The site on this DUF1902 domain-containing protein, from the Rhizobium/Agrobacterium group, poses a mixed chemical problem. A helix displays two acidic side chains beside a leucine, then gives way to a loop of mostly small residues with exposed backbone. An antibody Fv has to accommodate charge, hydrocarbon and main chain within one small patch.

Target sequence: MTSIMSIIVHATWDEEASVWVATSNDIEGLAVEADTMEELEPKVKAALTDLIELNGTSSPLQDIPVYIMSEQLSRIPNSRRA

Starting design: VH: QVQLQESGPGLVKPSETLSLTCTVSGFPSDSSATHWVRQAPGKGLEWLGVITSSGQTKYNTPFTSRLTISVDTSKNQFSLKLSSVTAADTAVYYCARLDENGDMHWGQGTLVTVSS VL: EIVLTQSPDFQSVTPKEKVTITCRASQSINNILHWYQQKPDQSPKLLIKHASTLVSGIPSRFSGSGSGTDFTLTINSLEAEDAATYYCQQTYTSPRTFGQGTKLEIK

Backbone model:
Amino acid sequence: MTSIMSIIVHATWDEEASVWVATSNDIEGLAVEADTMEELEPKVKAALTDLIELNGTSSPLQDIPVYIMSEQLSRIPNSRRA
Amino acid sequence: QVQLQESGPGLVKPSETLSLTCTVSGFPSDSSATHWVRQAPGKGLEWLGVITSSGQTKYNTPFTSRLTISVDTSKNQFSLKLSSVTAADTAVYYCARLDENGDMHWGQGTLVTVSS
Amino acid sequence: EIVLTQSPDFQSVTPKEKVTITCRASQSINNILHWYQQKPDQSPKLLIKHASTLVSGIPSRFSGSGSGTDFTLTINSLEAEDAATYYCQQTYTSPRTFGQGTKLEIK
């Protein structure tokens, strides 16, 4: 049984719903949405706290570090000259 | 400065529903869960269940069919209902709540006796 | 469900002596074990969290140790006010469970 020393949260953009969706491989059941990353962070923290209270935790830490990681794909035009 | 107070009728008849309220004050408006625990006279502590600030619940296995925990967030009041009670449900009932530092605060408890 | 088994169930002790109470979990719970003190007609009072972290305001004569399945609460120099029932509790997984309790009395 591996102790959790930190919680990694992945935020991905759902284009169809126009929201950021937060999930984690470290905490089962995390599913949080928000329009912006600024709004997402407090929702993620609240949801993580709730899940720990509901289900317990394997983390030995008094305060558990949480890393919220997002990625964004953007494109720029490729100007080509002959 | 945090306070929890259990209240409800001290006597409940067999087969009826035990109903208690926990009034909470002095806690920040943080996400914090409220737990219910009971202790039969002369016996140990038994965790009954928990409700989160968002209203999600989890109940100890023997109670899943009889126990309902709910919240009225406008009053900072948490309710416990236990249906179909018997003498085995006679106990002191506590509510307890985790503060932001990870320390558990308990109410003073209220004795509920199940008797005819 | 994780069963916590305390030992002994009852202990009569002399003031100033060292007291050791054990708690054994039916499976590993890392260090996610807490110790409570309960005096007659009072609510449980948290003493130690996460096996060894002393709660603010609790006398330093109390200490906790252990990890995995075997945990120990120690009172290094017993005071008369320490007569109480002591419970371990795990919050590693749901349902949260308590040990059956250890009652300490003063000789």

Nothing here is measured in a lab: every structure and every effect comes from computational prediction. Numbering is sequential along each chain. Antibody residues are marked heavy or light, and unmarked residues belong to the target.

The first variant pairs light Y92N with light S94F, both in CDR-L3. Light Y92 lies against M1 and S58 and light S94 against N55, and they form main-chain hydrogen bonds with T57 and N55, respectively. Once these mutations are made, the predicted interaction is severely undermined. No reliable pose emerges. Lost tyrosine packing or crowding by phenylalanine could disturb the backbone pairing, and the starting sequence remains the working design.

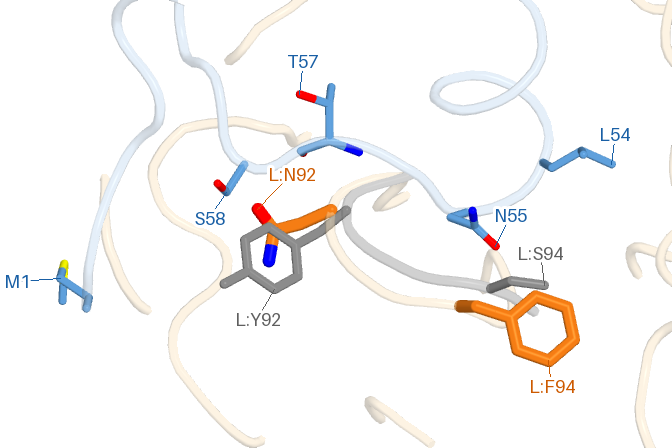
Light Y92N and S94F beside target M1, L54, N55, T57 and S58, with old side chains gray, new ones orange and target residues blue. The close-ups each come from a single predicted structure, whose polar contacts are dashed; the text goes by what most predictions agree on, which may be fewer bonds.

Light S94A removes the hydroxyl from the serine that rests on N55. It doesn't appreciably change predicted binding. Alanine keeps both the packing and the backbone hydrogen bond, suggesting that the hydroxyl contributes little. The working design stays as it is.

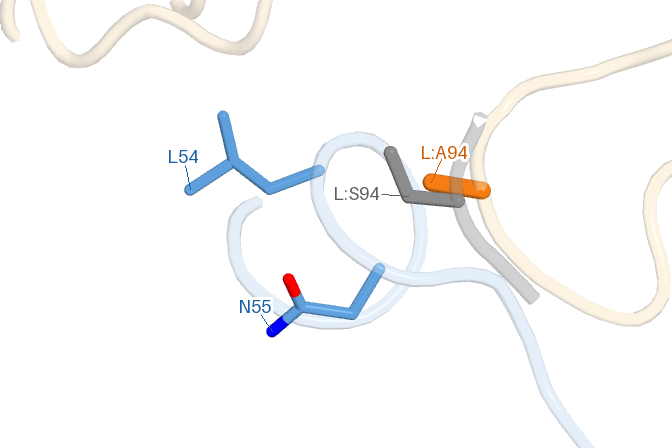
Light S94A beside target L54 and N55.

Heavy T52V alters a CDR-H2 threonine that sits against D50 and L54. Under this mutation, predicted affinity moves upward. Valine touches the same two residues, while nearby heavy S54 trades its side-chain hydrogen bond to D50 for a backbone one, and light T53 gains packing on Q62. Replacing a hydroxyl with a methyl preserves the branched shape and probably gives the target leucine a better nonpolar partner. This becomes the working design.

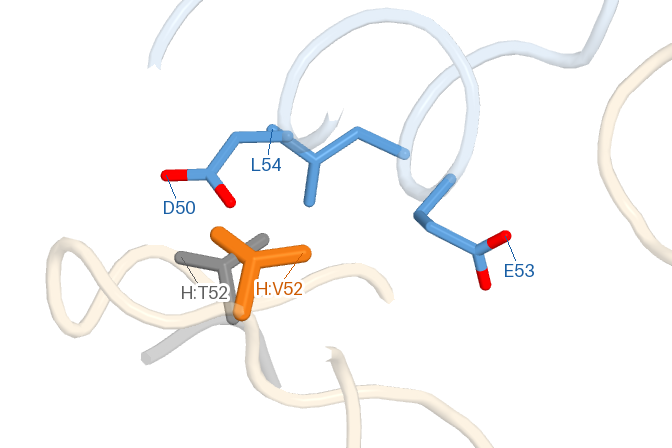
Heavy T52V with target D50, E53 and L54.

Light T93S trims a CDR-L3 residue that only grazes N55 and G56. Taken alone, this variant is expected to bind about as tightly as the working design. Serine is equally peripheral, so the missing methyl apparently matters little. The mutation is not kept.

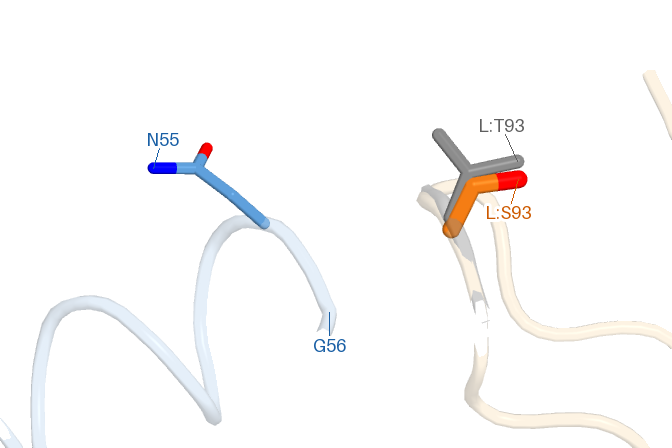
Light T93S near target N55 and G56.

Heavy K58Y comes together with light T91L. The lysine lies along L54 and hydrogen-bonds to N55, while the threonine makes only glancing contact with G56 and T57 in the working design. Once both are made, the modelled interaction is greatly weakened. The complex cannot be placed with confidence, so contacts offer no explanation. Either larger side chain might crowd the end of the helix, and both are dropped.

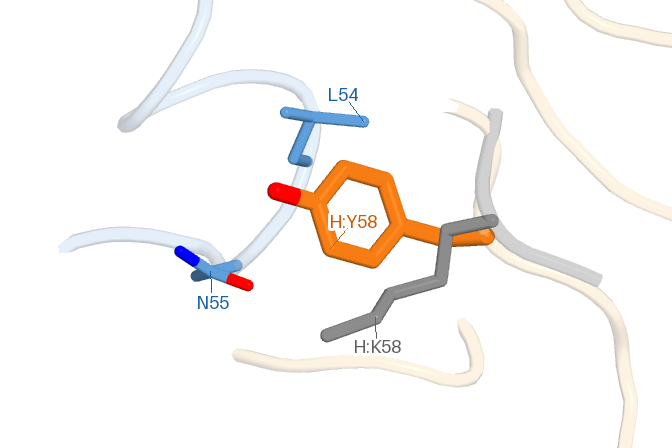
Heavy K58Y near target L54 and N55, with the variant laid onto the earlier design's pose.

Consider heavy H35R with heavy V52M. The histidine hydrogen-bonds to E53, and the valine covers D50 and L54. The pair badly hurts predicted binding, leaving no dependable pose. Although arginine could in principle pair with glutamate, both replacements are longer and may not fit against the helix. Neither can be blamed separately, and neither is kept.

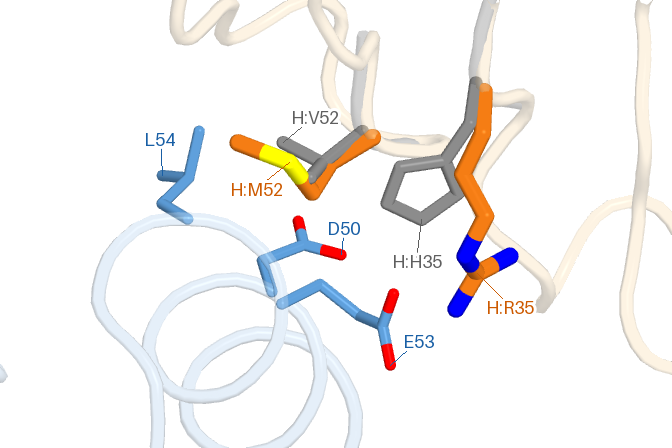
Heavy V52M and H35R near target D50, E53 and L54, with the variant superimposed on the earlier design's pose.

Heavy L98K is combined with light S94A. The CDR-H3 leucine scarcely reaches E53, and the serine has its packing and backbone bond with N55. Under these mutations, computed affinity rises. Lysine lies against E53 and forms a salt bridge with it, while alanine preserves the N55 contacts; light T53 loses its packing on Q62. Since light S94A alone is neutral in the starting background, the gain probably comes from bringing a flexible positive side chain to the carboxylate. Both mutations enter the working design.

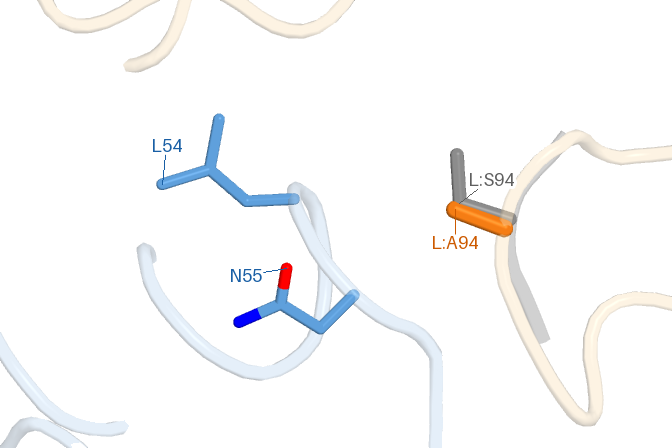
Light S94A with target L54 and N55.

Light N31M and light R96Y change an asparagine resting on P60 and an arginine salt-bridged to E53. Taken together, they are predicted to give tighter binding than the working design. Methionine only brushes P60, but tyrosine hydrogen-bonds to the backbone of I52, E53 and G56 and settles against N55 and G56. Elsewhere, heavy S54 regains its side-chain bond to D50, heavy N101 bonds to Q62 and light I32 reaches S59, while light N30 and light H50 release S58 and Q62, respectively. With heavy K98 already pairing with E53, a ring that caps the helix end may be more useful than another charge, though no variant isolates it. Both are carried forward.

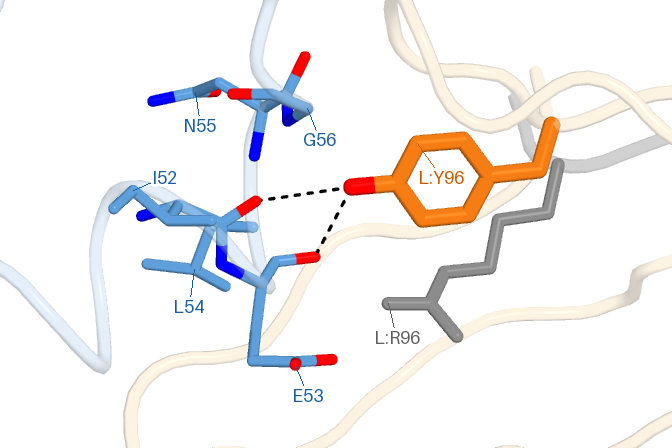
Light R96Y among target I52, E53, L54, N55 and G56.

Heavy S53Y replaces a CDR-H2 serine that bonds to D50 through both backbone and side chain. Once it is made, the predicted interaction is preserved at about the same level. Tyrosine retains only the backbone bond, which suggests the serine hydroxyl is dispensable. The working design keeps serine.

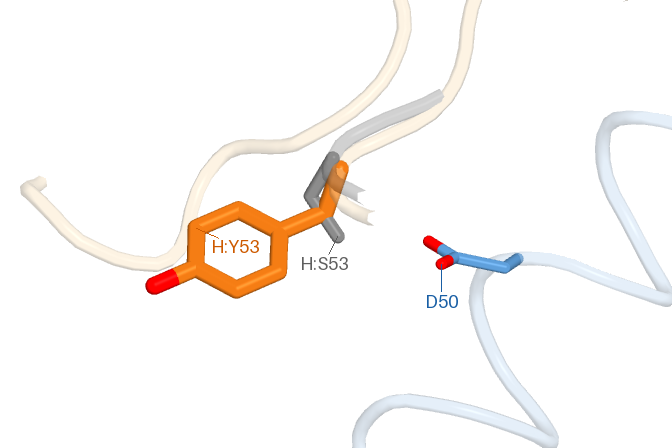
Heavy S53Y beside target D50.

Next is heavy A33G, which removes a CDR-H1 methyl group pressed against E53. It helps predicted binding. Glycine hardly contacts E53, and a hydrogen bond to D50 passes from heavy S53 to heavy S32. The extra room or backbone freedom may let the loop settle more comfortably around the two acids. Glycine joins the working design.

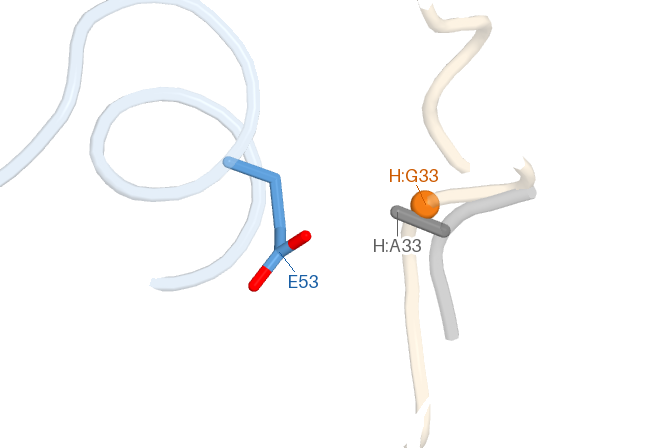
Heavy A33G beside target E53.

Heavy H35K puts a lysine where histidine hydrogen-bonds to E53. Under this mutation, modelled affinity moves downward. The lysine does form a salt bridge with E53, but heavy K98 loses its packing there, light A94 loses packing on N55, and the bonds to D50 rearrange. A second cation may compete with heavy K98 where a compact donor fits better, a reading consistent with the earlier arginine variant. Histidine stays.

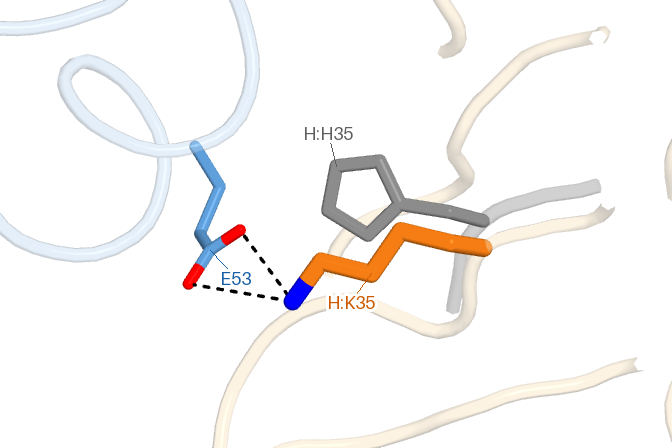
Heavy H35K beside target E53.

Heavy Q56W changes a CDR-H2 glutamine that leans on L54. Taken alone, this variant is expected to bind far less tightly than the working design. There is no trustworthy pose to inspect. Tryptophan is a plausible partner for leucine, but its rigid ring may be too bulky for this spot, and the mutation is set aside.

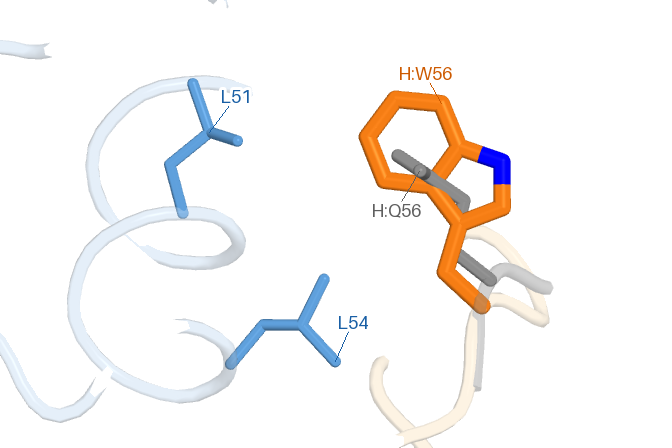
Heavy Q56W near target L51 and L54.

Heavy K98H is paired with light H50Y. The lysine supplies packing and a salt bridge at E53, while the CDR-L2 histidine now touches P60 and hydrogen-bonds to its backbone. Once both are made, the computed interaction is undermined. Heavy H98 offers E53 only a hydrogen bond, light Y50 keeps the proline packing without the backbone bond, and light K49 loses a bond to Q62. Weaker polar pairing at either site could be responsible. Neither is retained.

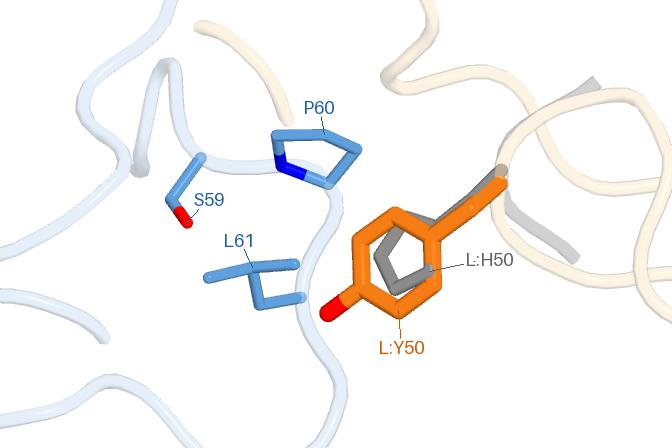
Light H50Y with target S59, P60 and L61.

Heavy D30E lengthens a CDR-H1 acid that is only just in reach of T49. It leaves predicted binding essentially unchanged. Glutamate makes the same marginal contact, as might be expected of a conservative change at the rim, and is not adopted.

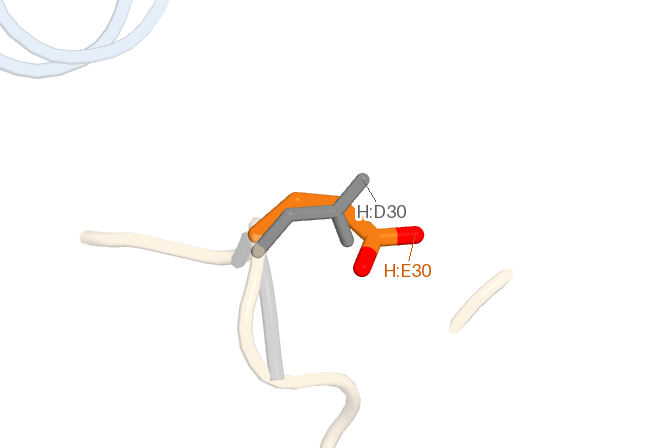
Heavy D30E, with no target residue close enough to be drawn.

Heavy S54K comes with light I32T. The serine makes two hydrogen bonds to D50, and the CDR-L1 isoleucine spans S58, S59 and P60. Under this pair, predicted affinity falls. Lysine keeps only the backbone bond to D50 and forms no salt bridge. Threonine exchanges the broad packing for a bond to the T57 backbone, and light Y96 loses a bond to the N55 backbone. The lost serine hydroxyl, the reduced nonpolar cover or both may account for the drop. The working design is unchanged.

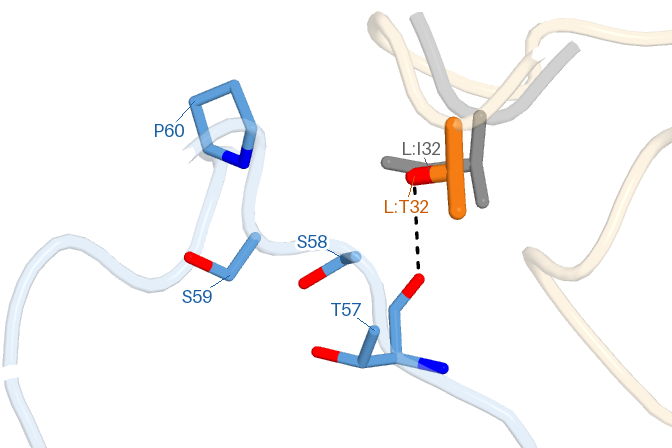
Light I32T beside target T57, S58, S59 and P60.

Heavy V52T restores threonine where valine contacts D50 and L54. Taken alone, the reversion is predicted to bind less tightly. Threonine touches the same residues, yet heavy S32 and the heavy S54 backbone lose their bonds to D50, and heavy K98 loses packing on E53. This agrees with the forward mutation and suggests that a nonpolar side chain here helps seat its neighbors. Valine stays.

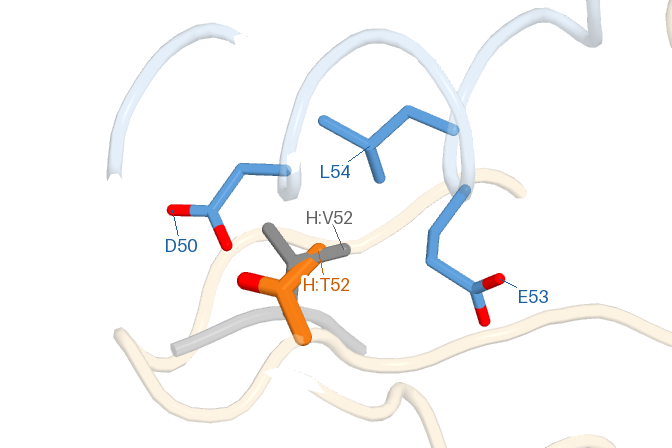
Heavy V52T with target D50, E53 and L54.

Heavy S53E introduces an acid at a serine that now only skims D50. Once it is made, the modelled interaction remains about as in the working design. The new glutamate bonds to D50 through its backbone. As with tyrosine here, the side chain seems to matter little, perhaps because it can point toward solvent. It is not carried forward.

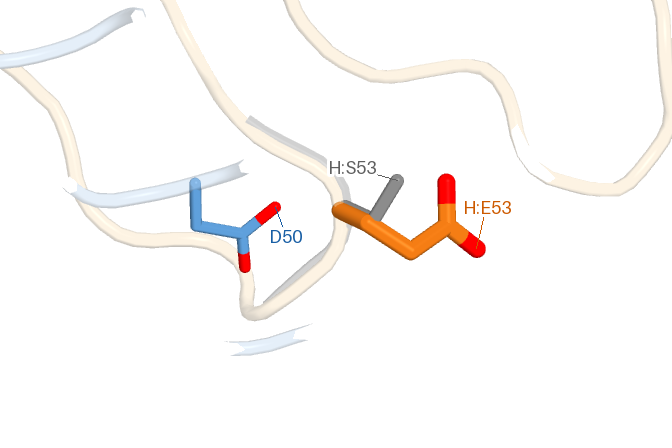
Heavy S53E beside target D50.

The best design overall carries heavy A33G, T52V and L98K with light N31M, S94A and R96Y, and is predicted to bind far better than the start, in a confidently modelled pose.

Final design: VH: QVQLQESGPGLVKPSETLSLTCTVSGFPSDSSGTHWVRQAPGKGLEWLGVIVSSGQTKYNTPFTSRLTISVDTSKNQFSLKLSSVTAADTAVYYCARKDENGDMHWGQGTLVTVSS VL: EIVLTQSPDFQSVTPKEKVTITCRASQSINMILHWYQQKPDQSPKLLIKHASTLVSGIPSRFSGSGSGTDFTLTINSLEAEDAATYYCQQTYTAPYTFGQGTKLEIK

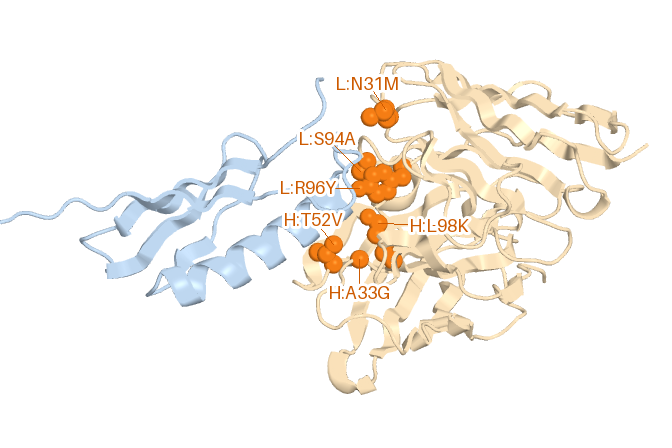
The whole final complex, with the target pale blue, the binder pale orange and side chains that differ from the start as orange spheres.

The predictions favor a heavy chain that matches the helix closely. Target E53 is best served by lysine at heavy 98, a compact histidine donor at heavy 35 and glycine at heavy 33. D50 takes hydrogen bonds from the small hydroxyl-bearing heavy S32 and heavy S54. L54 prefers nonpolar valine at heavy 52, with heavy V50, Q56 and K58 around it.

On the light chain, the favored arrangement follows the target backbone: light 91, 92 and 94 pair with the main chain of T57 and N55, tyrosine at light 96 meets the helix end, and light M31, I32 and H50 cover the stretch from S58 to P60. Much of that evidence comes from paired mutations. Heavy 30, heavy 53 and light 93 tolerate the substitutions tried without gain. The predictions argue against a long cation at heavy 35, a hydroxyl at heavy 52, bulky rings around L54 and N55, and combinations that give up the remaining E53 salt bridge or the packing along the target loop.